A surface that mixes aromatic rings and prolines with charged and polar side chains sets a binder two competing tasks: it must cover the nonpolar groups, and it must compensate any polar group that it strips of water. The site considered here, on bacterial threonylcarbamoyl-AMP synthase, posed this problem for a 75-residue helical minibinder.

Target sequence: MILGGGILAYPTESVFGLGCDPLNPQAVFRLLRLKQRPVSKGLILIASDFNQLQPFIDQLPSQQLEPVIQSWPGPHTWVLPAAPTLPFWLRGDHSGIAVRVTNHPLAAALCRASGRPLVSTSANRSNHPPARNALQVRLCCGGEIDMILHGATQGLAQPTSIRDALTGIILRS

Starting binder sequence: MEKYEREVREYLRWLRAEGEVDSEEARELEEALIEYLEPRIKLMEGGTPEERARYEAEIRRLDGELRRLFRRIRR

Here is the predicted structure of the unmutated complex.
Amino acid sequence: MILGGGILAYPTESVFGLGCDPLNPQAVFRLLRLKQRPVSKGLILIASDFNQLQPFIDQLPSQQLEPVIQSWPGPHTWVLPAAPTLPFWLRGDHSGIAVRVTNHPLAAALCRASGRPLVSTSANRSNHPPARNALQVRLCCGGEIDMILHGATQGLAQPTSIRDALTGIILRS
Amino acid sequence: MEKYEREVREYLRWLRAEGEVDSEEARELEEALIEYLEPRIKLMEGGTPEERARYEAEIRRLDGELRRLFRRIRR
Repeated sequence: MILGGGILAYPTESVFGLGCDPLNPQAVFRLLRLKQRPVSKGLILIASDFNQLQPFIDQLPSQQLEPVIQSWPGPHTWVLPAAPTLPFWLRGDHSGIAVRVTNHPLAAALCRASGRPLVSTSANRSNHPPARNALQVRLCCGGEIDMILHGATQGLAQPTSIRDALTGIILRS
Repeated sequence: MEKYEREVREYLRWLRAEGEVDSEEARELEEALIEYLEPRIKLMEGGTPEERARYEAEIRRLDGELRRLFRRIRR
């Protein structure tokens, strides 16, 4: 499903996400159309462990990387330097890539099963609240995605935080 | 290759219809994105280490061109 270019919805720490194979431009551009979002905004990658992310990121000094690794698995998204060959559709017009090692067991299992990180973006249309359950996903996006995985979110009231790993600056709290 | 190009074209058609880019901007993005796809697809298909290095270098060059194009289109 995922490696064949499918779009799926799945629960995460806070809301349902929409995910696809980050290396498949057909899937990614379908997802961007669904979201009604410019490619310039970039996308978040989630992974089951840091090793999955390494091909997508560039070098970062150990001092700056240590807090990132120590926060994971967890509901903490970090912007890391993007690998030079990262597909532009993942980072948009930014120099970095937003990544997270998720502690949601279903989301992590999806990443392990696919063998790579997944695109993760909130399950909503532009400027609408993200879906927090499978029914809300179906109402928002059901005709345009290939699968909805049932499960509960972990109840985090707000979307995951986003911090820049190089500067430490909080980009979203 | 053809299915990837089709999806890029559909995305840009939508983007133009929404007013995010004009017709000239859409044409420029289409050309740049289609050109970028070729070495990307070849890299996905594999190759010798030398071939992969060539594709990666071409991807880096075309990525730079795309960045400049997006910055010129944005205010």

All structures and all effects on binding were computational predictions, and none was measured. Each variant was made from the best design so far and compared with it. Mutations always refer to the binder.

## Variant 1: Y36→E and M44→L

With Y36→E and M44→L installed in helix 2, the design was predicted to be a poorer binder than the starting sequence. One mutation exchanged an aromatic ring for a carboxylate, and the other a flexible thioether for a branched hydrocarbon. Neither design could be placed reliably on the target, and the two effects could not be separated. Both mutations were dropped.

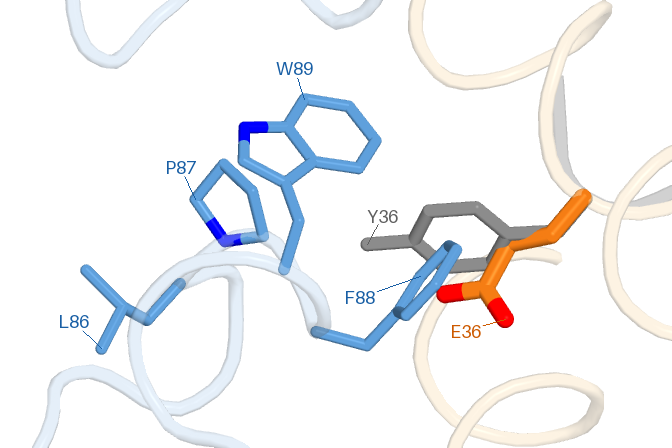
Y36→E, with the old side chain in gray, the new one in orange, and target residues L86, P87, F88 and W89 in blue. Dashes in these pictures mark polar contacts in a single prediction; the description keeps to bonds found in a majority of the models.

## Variant 2: E7→Y

Once E7→Y was introduced, binding was expected to decrease relative to the starting design. The mutation removed a negative charge from helix 1 and added a bulky phenol. The binding geometry was uncertain before and after, so no contact could account for the decline, and E7 was retained.

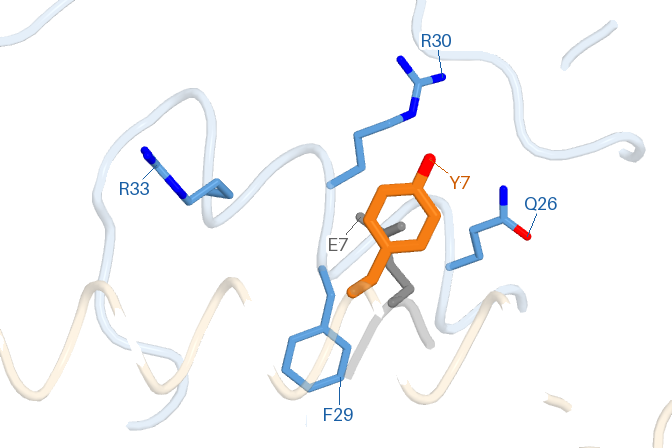
E7→Y beside target residues Q26, F29, R30 and R33.

## Variant 3: W14→Q and L33→F

The affinity of the variant carrying W14→Q and L33→F was estimated to be lower than that of the starting design. Helix 1 lost an indole in favor of an amide, while helix 2 gained a phenyl ring. Without a dependable model of either complex, the loss could not be assigned to one position, and neither mutation was kept.

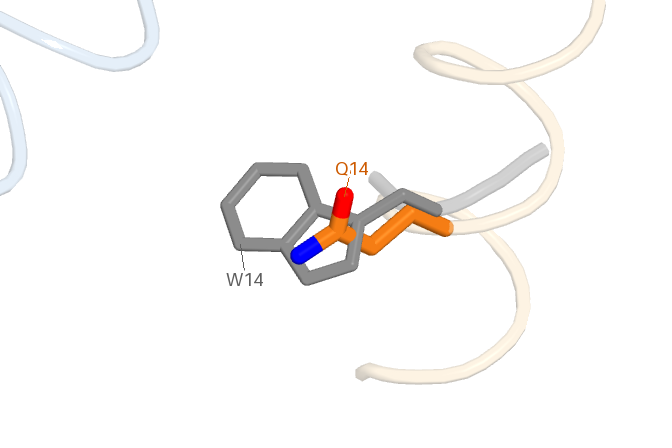
W14→Q, with the old binder laid onto the new pose and no target residue near enough to be drawn.

## Variant 4: Y11→F

Y11→F was predicted to destabilize the complex. This helix 1 mutation preserved the ring and removed only its hydroxyl. Because neither design had a well-defined position on the target, no partner for that hydroxyl could be identified. The starting design remained the best so far.

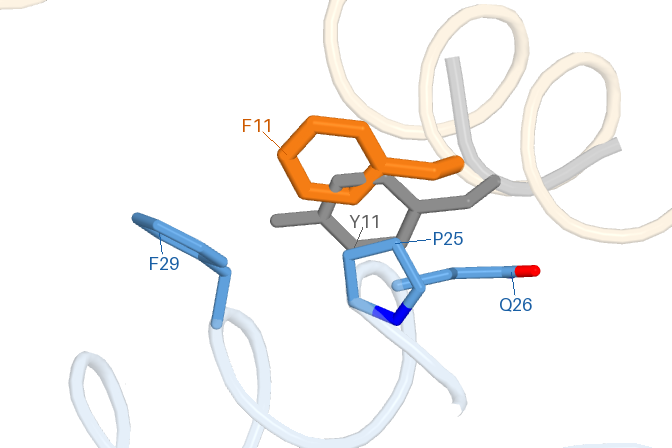
Y11→F with target residues P25, Q26 and F29, the old binder laid onto the new pose.

## Variant 5: Y11→I

With Y11→I in place, the binder was modelled as inferior to the starting design. Isoleucine offered a hydrophobic surface but neither ring nor hydroxyl. Together with the phenylalanine result, this suggested that hydrophobicity alone was insufficient at position 11, although the interface was still unresolved. Tyrosine was kept.

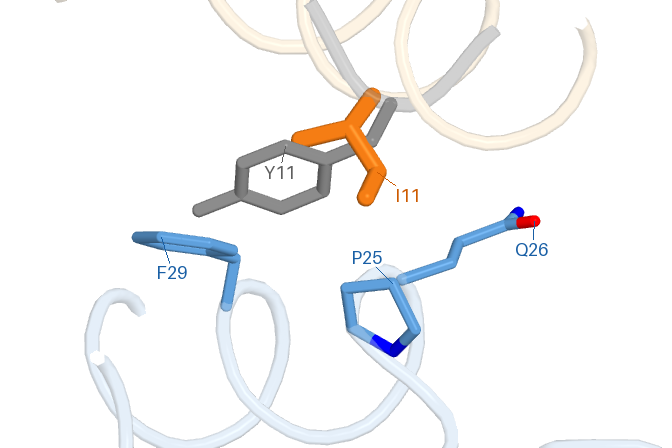
Y11→I with target residues P25, Q26 and F29, the old binder superposed on the new pose.

## Variant 6: E10→D

After E10→D, binding was expected to stay about level with that of the starting design. The helix 1 side chain kept its charge and became shorter by one methylene. This conservative change left the placement of the binder as uncertain as before and was not adopted.

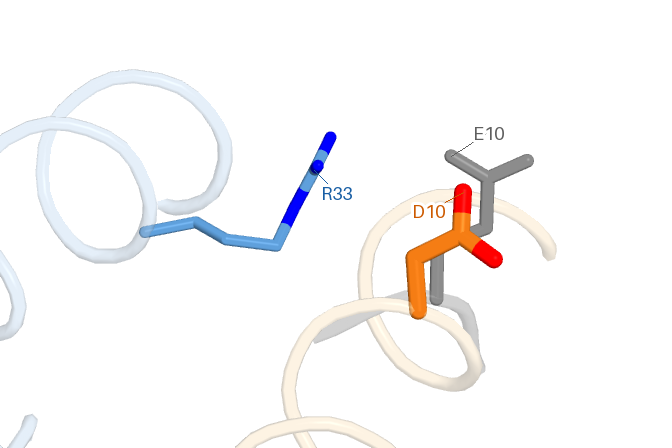
E10→D beside target residue R33.

## Variant 7: L33→M

The affinity of the L33→M variant was estimated to be far higher than that of the starting design. The binder now took up a well-defined position, in which M33 of helix 2 lay against target F29 and F88. Methionine is longer and more flexible than leucine, and its polarizable sulfur suits aromatic neighbors, so it may have fitted these rings in a way that the branched side chain could not. This variant became the best design so far.

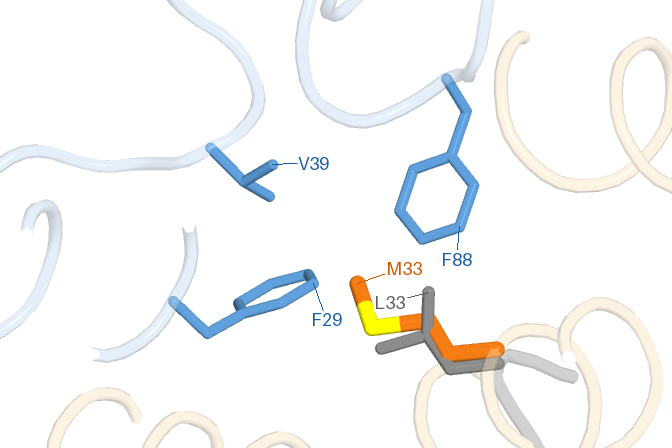
L33→M among target residues F29, V39 and F88.

## Variant 8: E56→R

E56→R was computed to destabilize the complex relative to the L33→M design. In helix 3, E56 had rested against target T85, whereas arginine found no lasting partner. Binder R40 also lost its contact with target W89, and binder R71 its hydrogen bond to the backbone of target D93. The charge reversal therefore appeared to disturb the fit beyond its own position, and it was discarded.

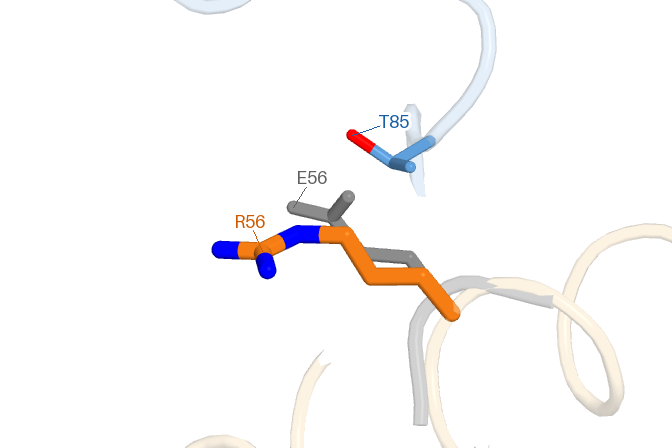
E56→R beside target residue T85.

## Variant 9: R67→D

With R67→D installed, the design was predicted to be a far poorer binder. R67 of helix 3 had lain against target R91 despite their like charges, so an acid might have seemed a better partner, yet the variant had no reliable binding geometry. The contacts did not settle why. Aspartate may have been too short to replace the packing of arginine, or may have been repelled by target D93. R67 was retained.

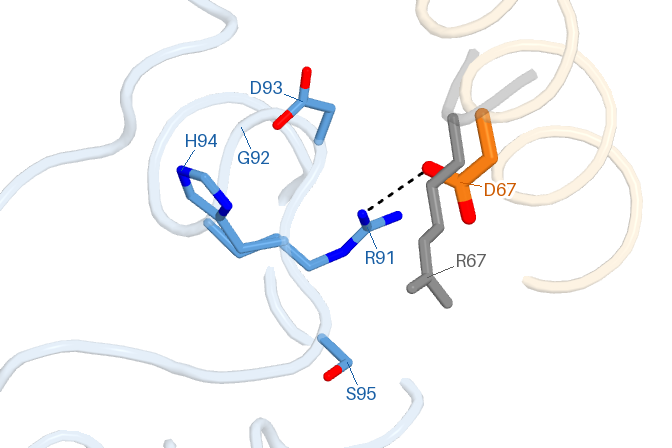
R67→D near target residues R91, G92, D93, H94 and S95.

## Variant 10: W14→M and L15→R

Once W14→M and L15→R were introduced into helix 1, binding was expected to increase. W14 had touched target Q36 and R37, while M14 lay along R33 and Q36. L15 had made no consistent contact, but R15 reached target P38. Elsewhere, binder E18 gained a hydrogen bond to target Q36, and binder I41 met target P25. The flexible side chains may have let the helix settle against this largely polar stretch, although neither could be credited alone. Both were carried forward with M33.

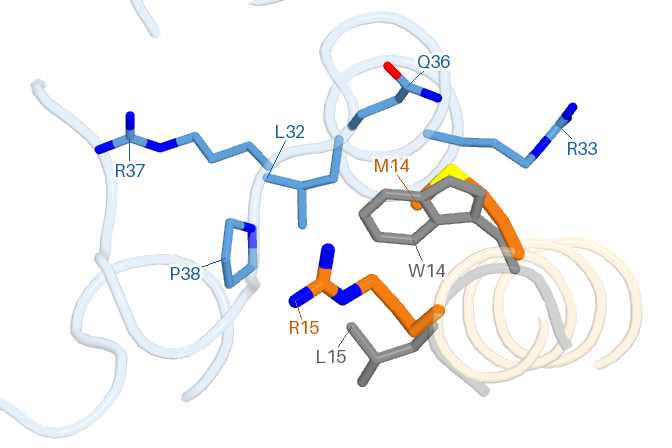
W14→M and L15→R with target residues L32, R33, Q36, R37 and P38.

## Variant 11: R40→F

The affinity of the R40→F variant was estimated to exceed that of the best design so far. R40 of helix 2 had contacted target P87 and W89 and donated a hydrogen bond to the backbone of T85. Phenylalanine gave up that bond, kept the ring contacts and also reached target L23. Binder Y36 and L43 gained contacts with target P87 and T85, respectively, while binder R74 lost its packing and salt bridge with target D93. Better coverage of the nonpolar patch apparently outweighed the polar losses, and F40 was carried forward.

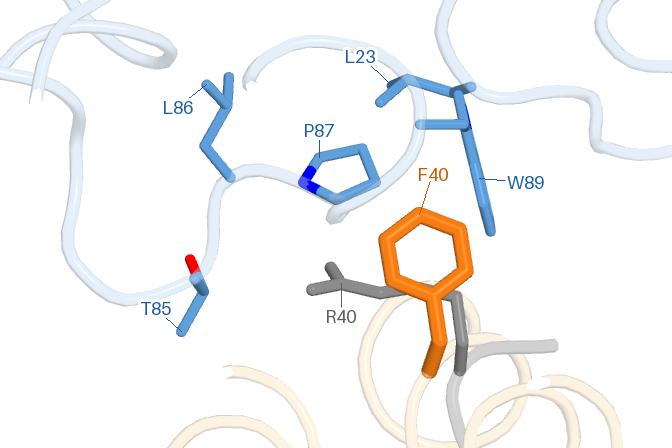
R40→F with target residues L23, T85, L86, P87 and W89.

## Variant 12: Y36→I

Y36→I was predicted to destabilize the complex severely. From helix 2, Y36 had spanned target P87, F88 and W89 and formed a hydrogen bond to the F88 backbone. Isoleucine kept only the packing against F88. The shorter aliphatic side chain presumably could replace neither the broad face of the ring nor its hydroxyl, and the mutation was dropped.

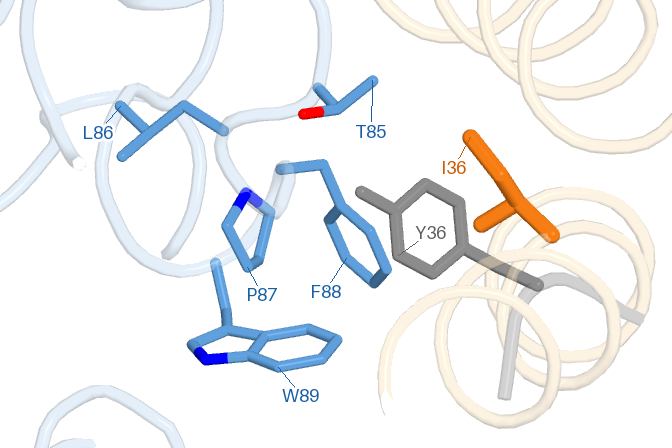
Y36→I with target residues T85, L86, P87, F88 and W89.

## Variant 13: D63→I

With D63→I in place, the binder was modelled as far inferior to the best design so far. D63 of helix 3 had formed a salt bridge with target R91, and the isoleucine variant could no longer be positioned with confidence. Since binder R67 also lay close to R91, the carboxylate may have been what made those neighboring positive charges tolerable. D63 was kept.

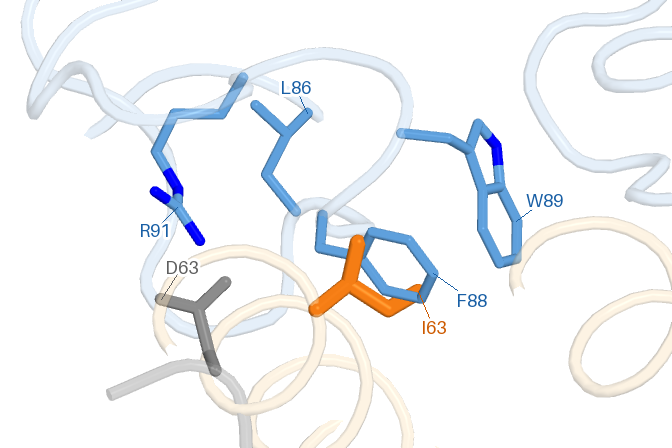
D63→I with target residues L86, F88, W89 and R91, the variant laid onto the earlier design's pose.

## Variant 14: Y11→F

When Y11→F was made in the design carrying M14, R15, M33 and F40, binding was expected to decrease sharply. Y11 had nestled among target F29, L32, R33 and V39, hydrogen bonding to the backbone of R37 and V39. With phenylalanine, the binding geometry became uncertain. As only the hydroxyl had been removed, those backbone bonds probably helped to anchor helix 1, a reading consistent with both earlier substitutions at this position. Tyrosine was again retained.

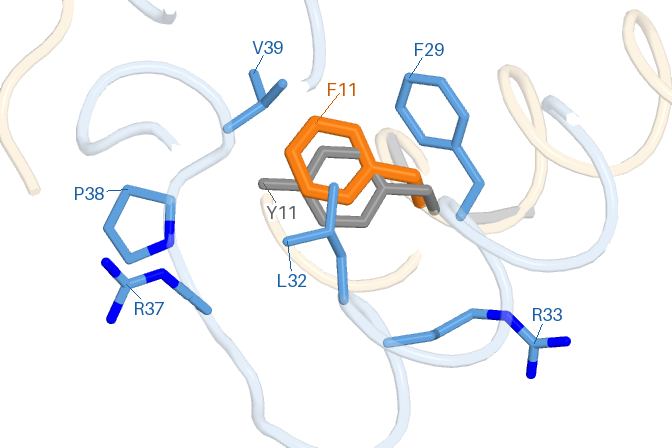
Y11→F with target residues F29, L32, R33, R37, P38 and V39, the variant superposed on the earlier design's pose.

## Variant 15: L37→I

The affinity of the L37→I variant was estimated to be close to that of the best design so far. In helix 2, leucine had touched target P25, whereas its isomer touched W89. One nonpolar contact seemed to substitute for another, and the mutation was not adopted.

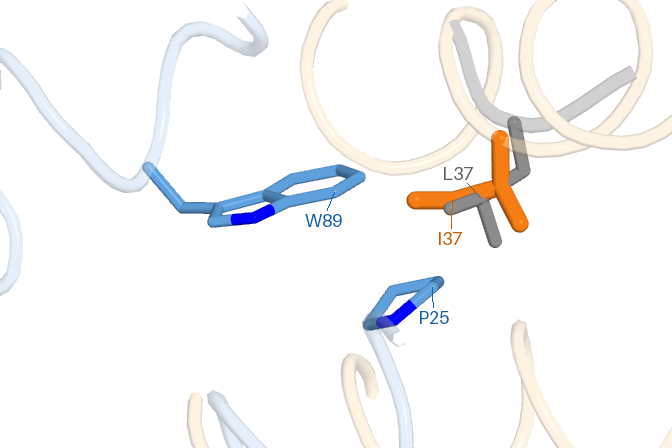
L37→I with target residues P25 and W89.

## Variant 16: R13→E and L37→I

Together, R13→E and L37→I were computed to leave the stability of the complex essentially unchanged. Position 13 of helix 1 made no persistent target contact with either charge. I37 this time reached both target P25 and W89, and binder Y4 gained a contact with target F29. The additional contacts brought no clear predicted benefit, and neither mutation was kept.

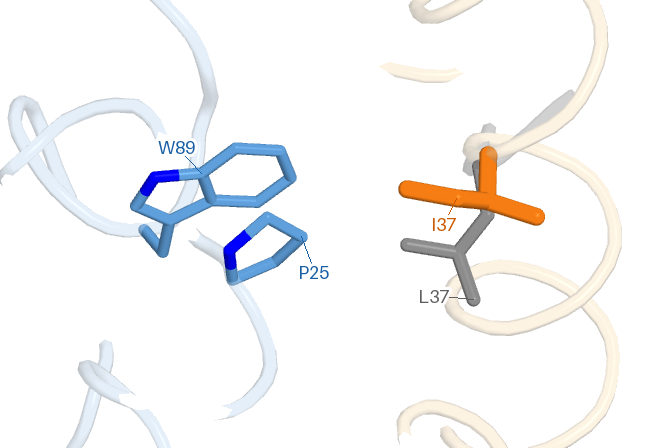
L37→I in the double variant, with target residues P25 and W89.

## Variant 17: E7→S

With E7→S installed, the design was predicted to be a much weaker binder. E7 of helix 1 had extended along target Q26, F29 and R30 and formed a salt bridge with R33. The serine variant had no dependable position on the target, plausibly because a short, neutral side chain supplied neither the packing nor the charge. It was discarded.

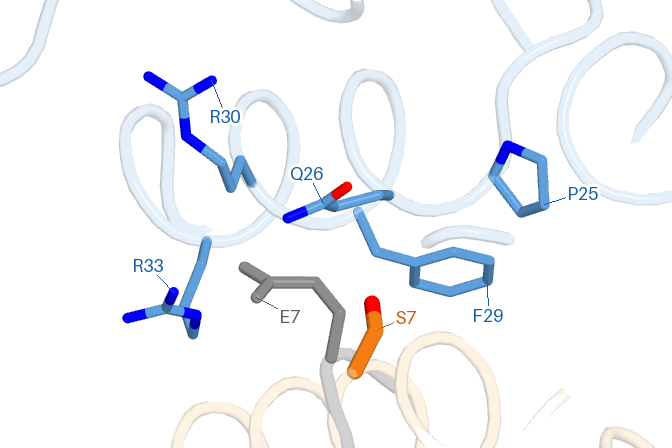
E7→S with target residues P25, Q26, F29, R30 and R33, the variant laid onto the earlier design's pose.

## Variant 18: E7→W

After E7→W, binding was expected to decrease relative to the best design so far. Tryptophan still touched target Q26 and R30 but lost the F29 contact and the R33 salt bridge. Binder K3, E10 and Y36 also ceased to lie against target Q26, R33 and P87, respectively. Since tyrosine, serine and tryptophan had all lowered predicted binding, the charge at position 7 probably mattered in a way that bulk could not replace. E7 was retained.

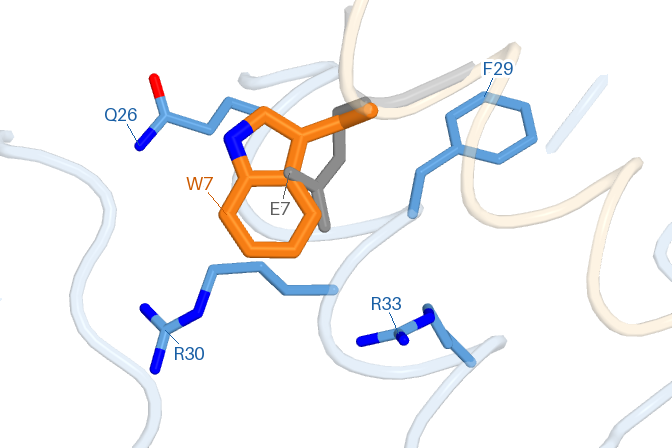
E7→W beside target residues Q26, F29, R30 and R33.

## The best design and the preferences of the site

The best design overall was variant 11, which carried W14→M, L15→R, L33→M and R40→F. It was predicted to bind far better than the starting design, through a confidently modelled interface.

Final binder sequence: MEKYEREVREYLRMRRAEGEVDSEEARELEEAMIEYLEPFIKLMEGGTPEERARYEAEIRRLDGELRRLFRRIRR

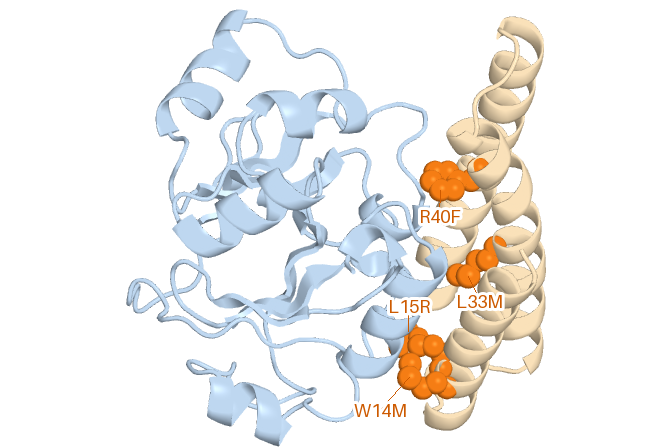
The whole final complex, with the target in pale blue, the binder in pale orange and the side chains that differ from the start as orange spheres.

The predictions favored a nonpolar center built on binder helix 2: a flexible methionine at 33 against target F29 and F88, a tyrosine at 36 across target P87, F88 and W89, and a phenylalanine at 40 reaching target L23. Binder L66 and F70 also covered target F88 but were never varied. Position 37 accepted leucine or isoleucine.

Around this center, the predictions favored specific polar partners. These were a tyrosine at binder position 11 for the backbone of target R37 and V39, a glutamate at 7 for target R33, and an aspartate at 63 for target R91. Methionine at 14 and arginine at 15 were favored as a pair. The changes to avoid, by the same predictions, were removing the hydroxyl at 11, replacing the tyrosine at 36 with a smaller side chain, neutralizing the acids at 7 or 63, and reversing the charge at 56 or 67, even where the nearest target charge seemed to invite it.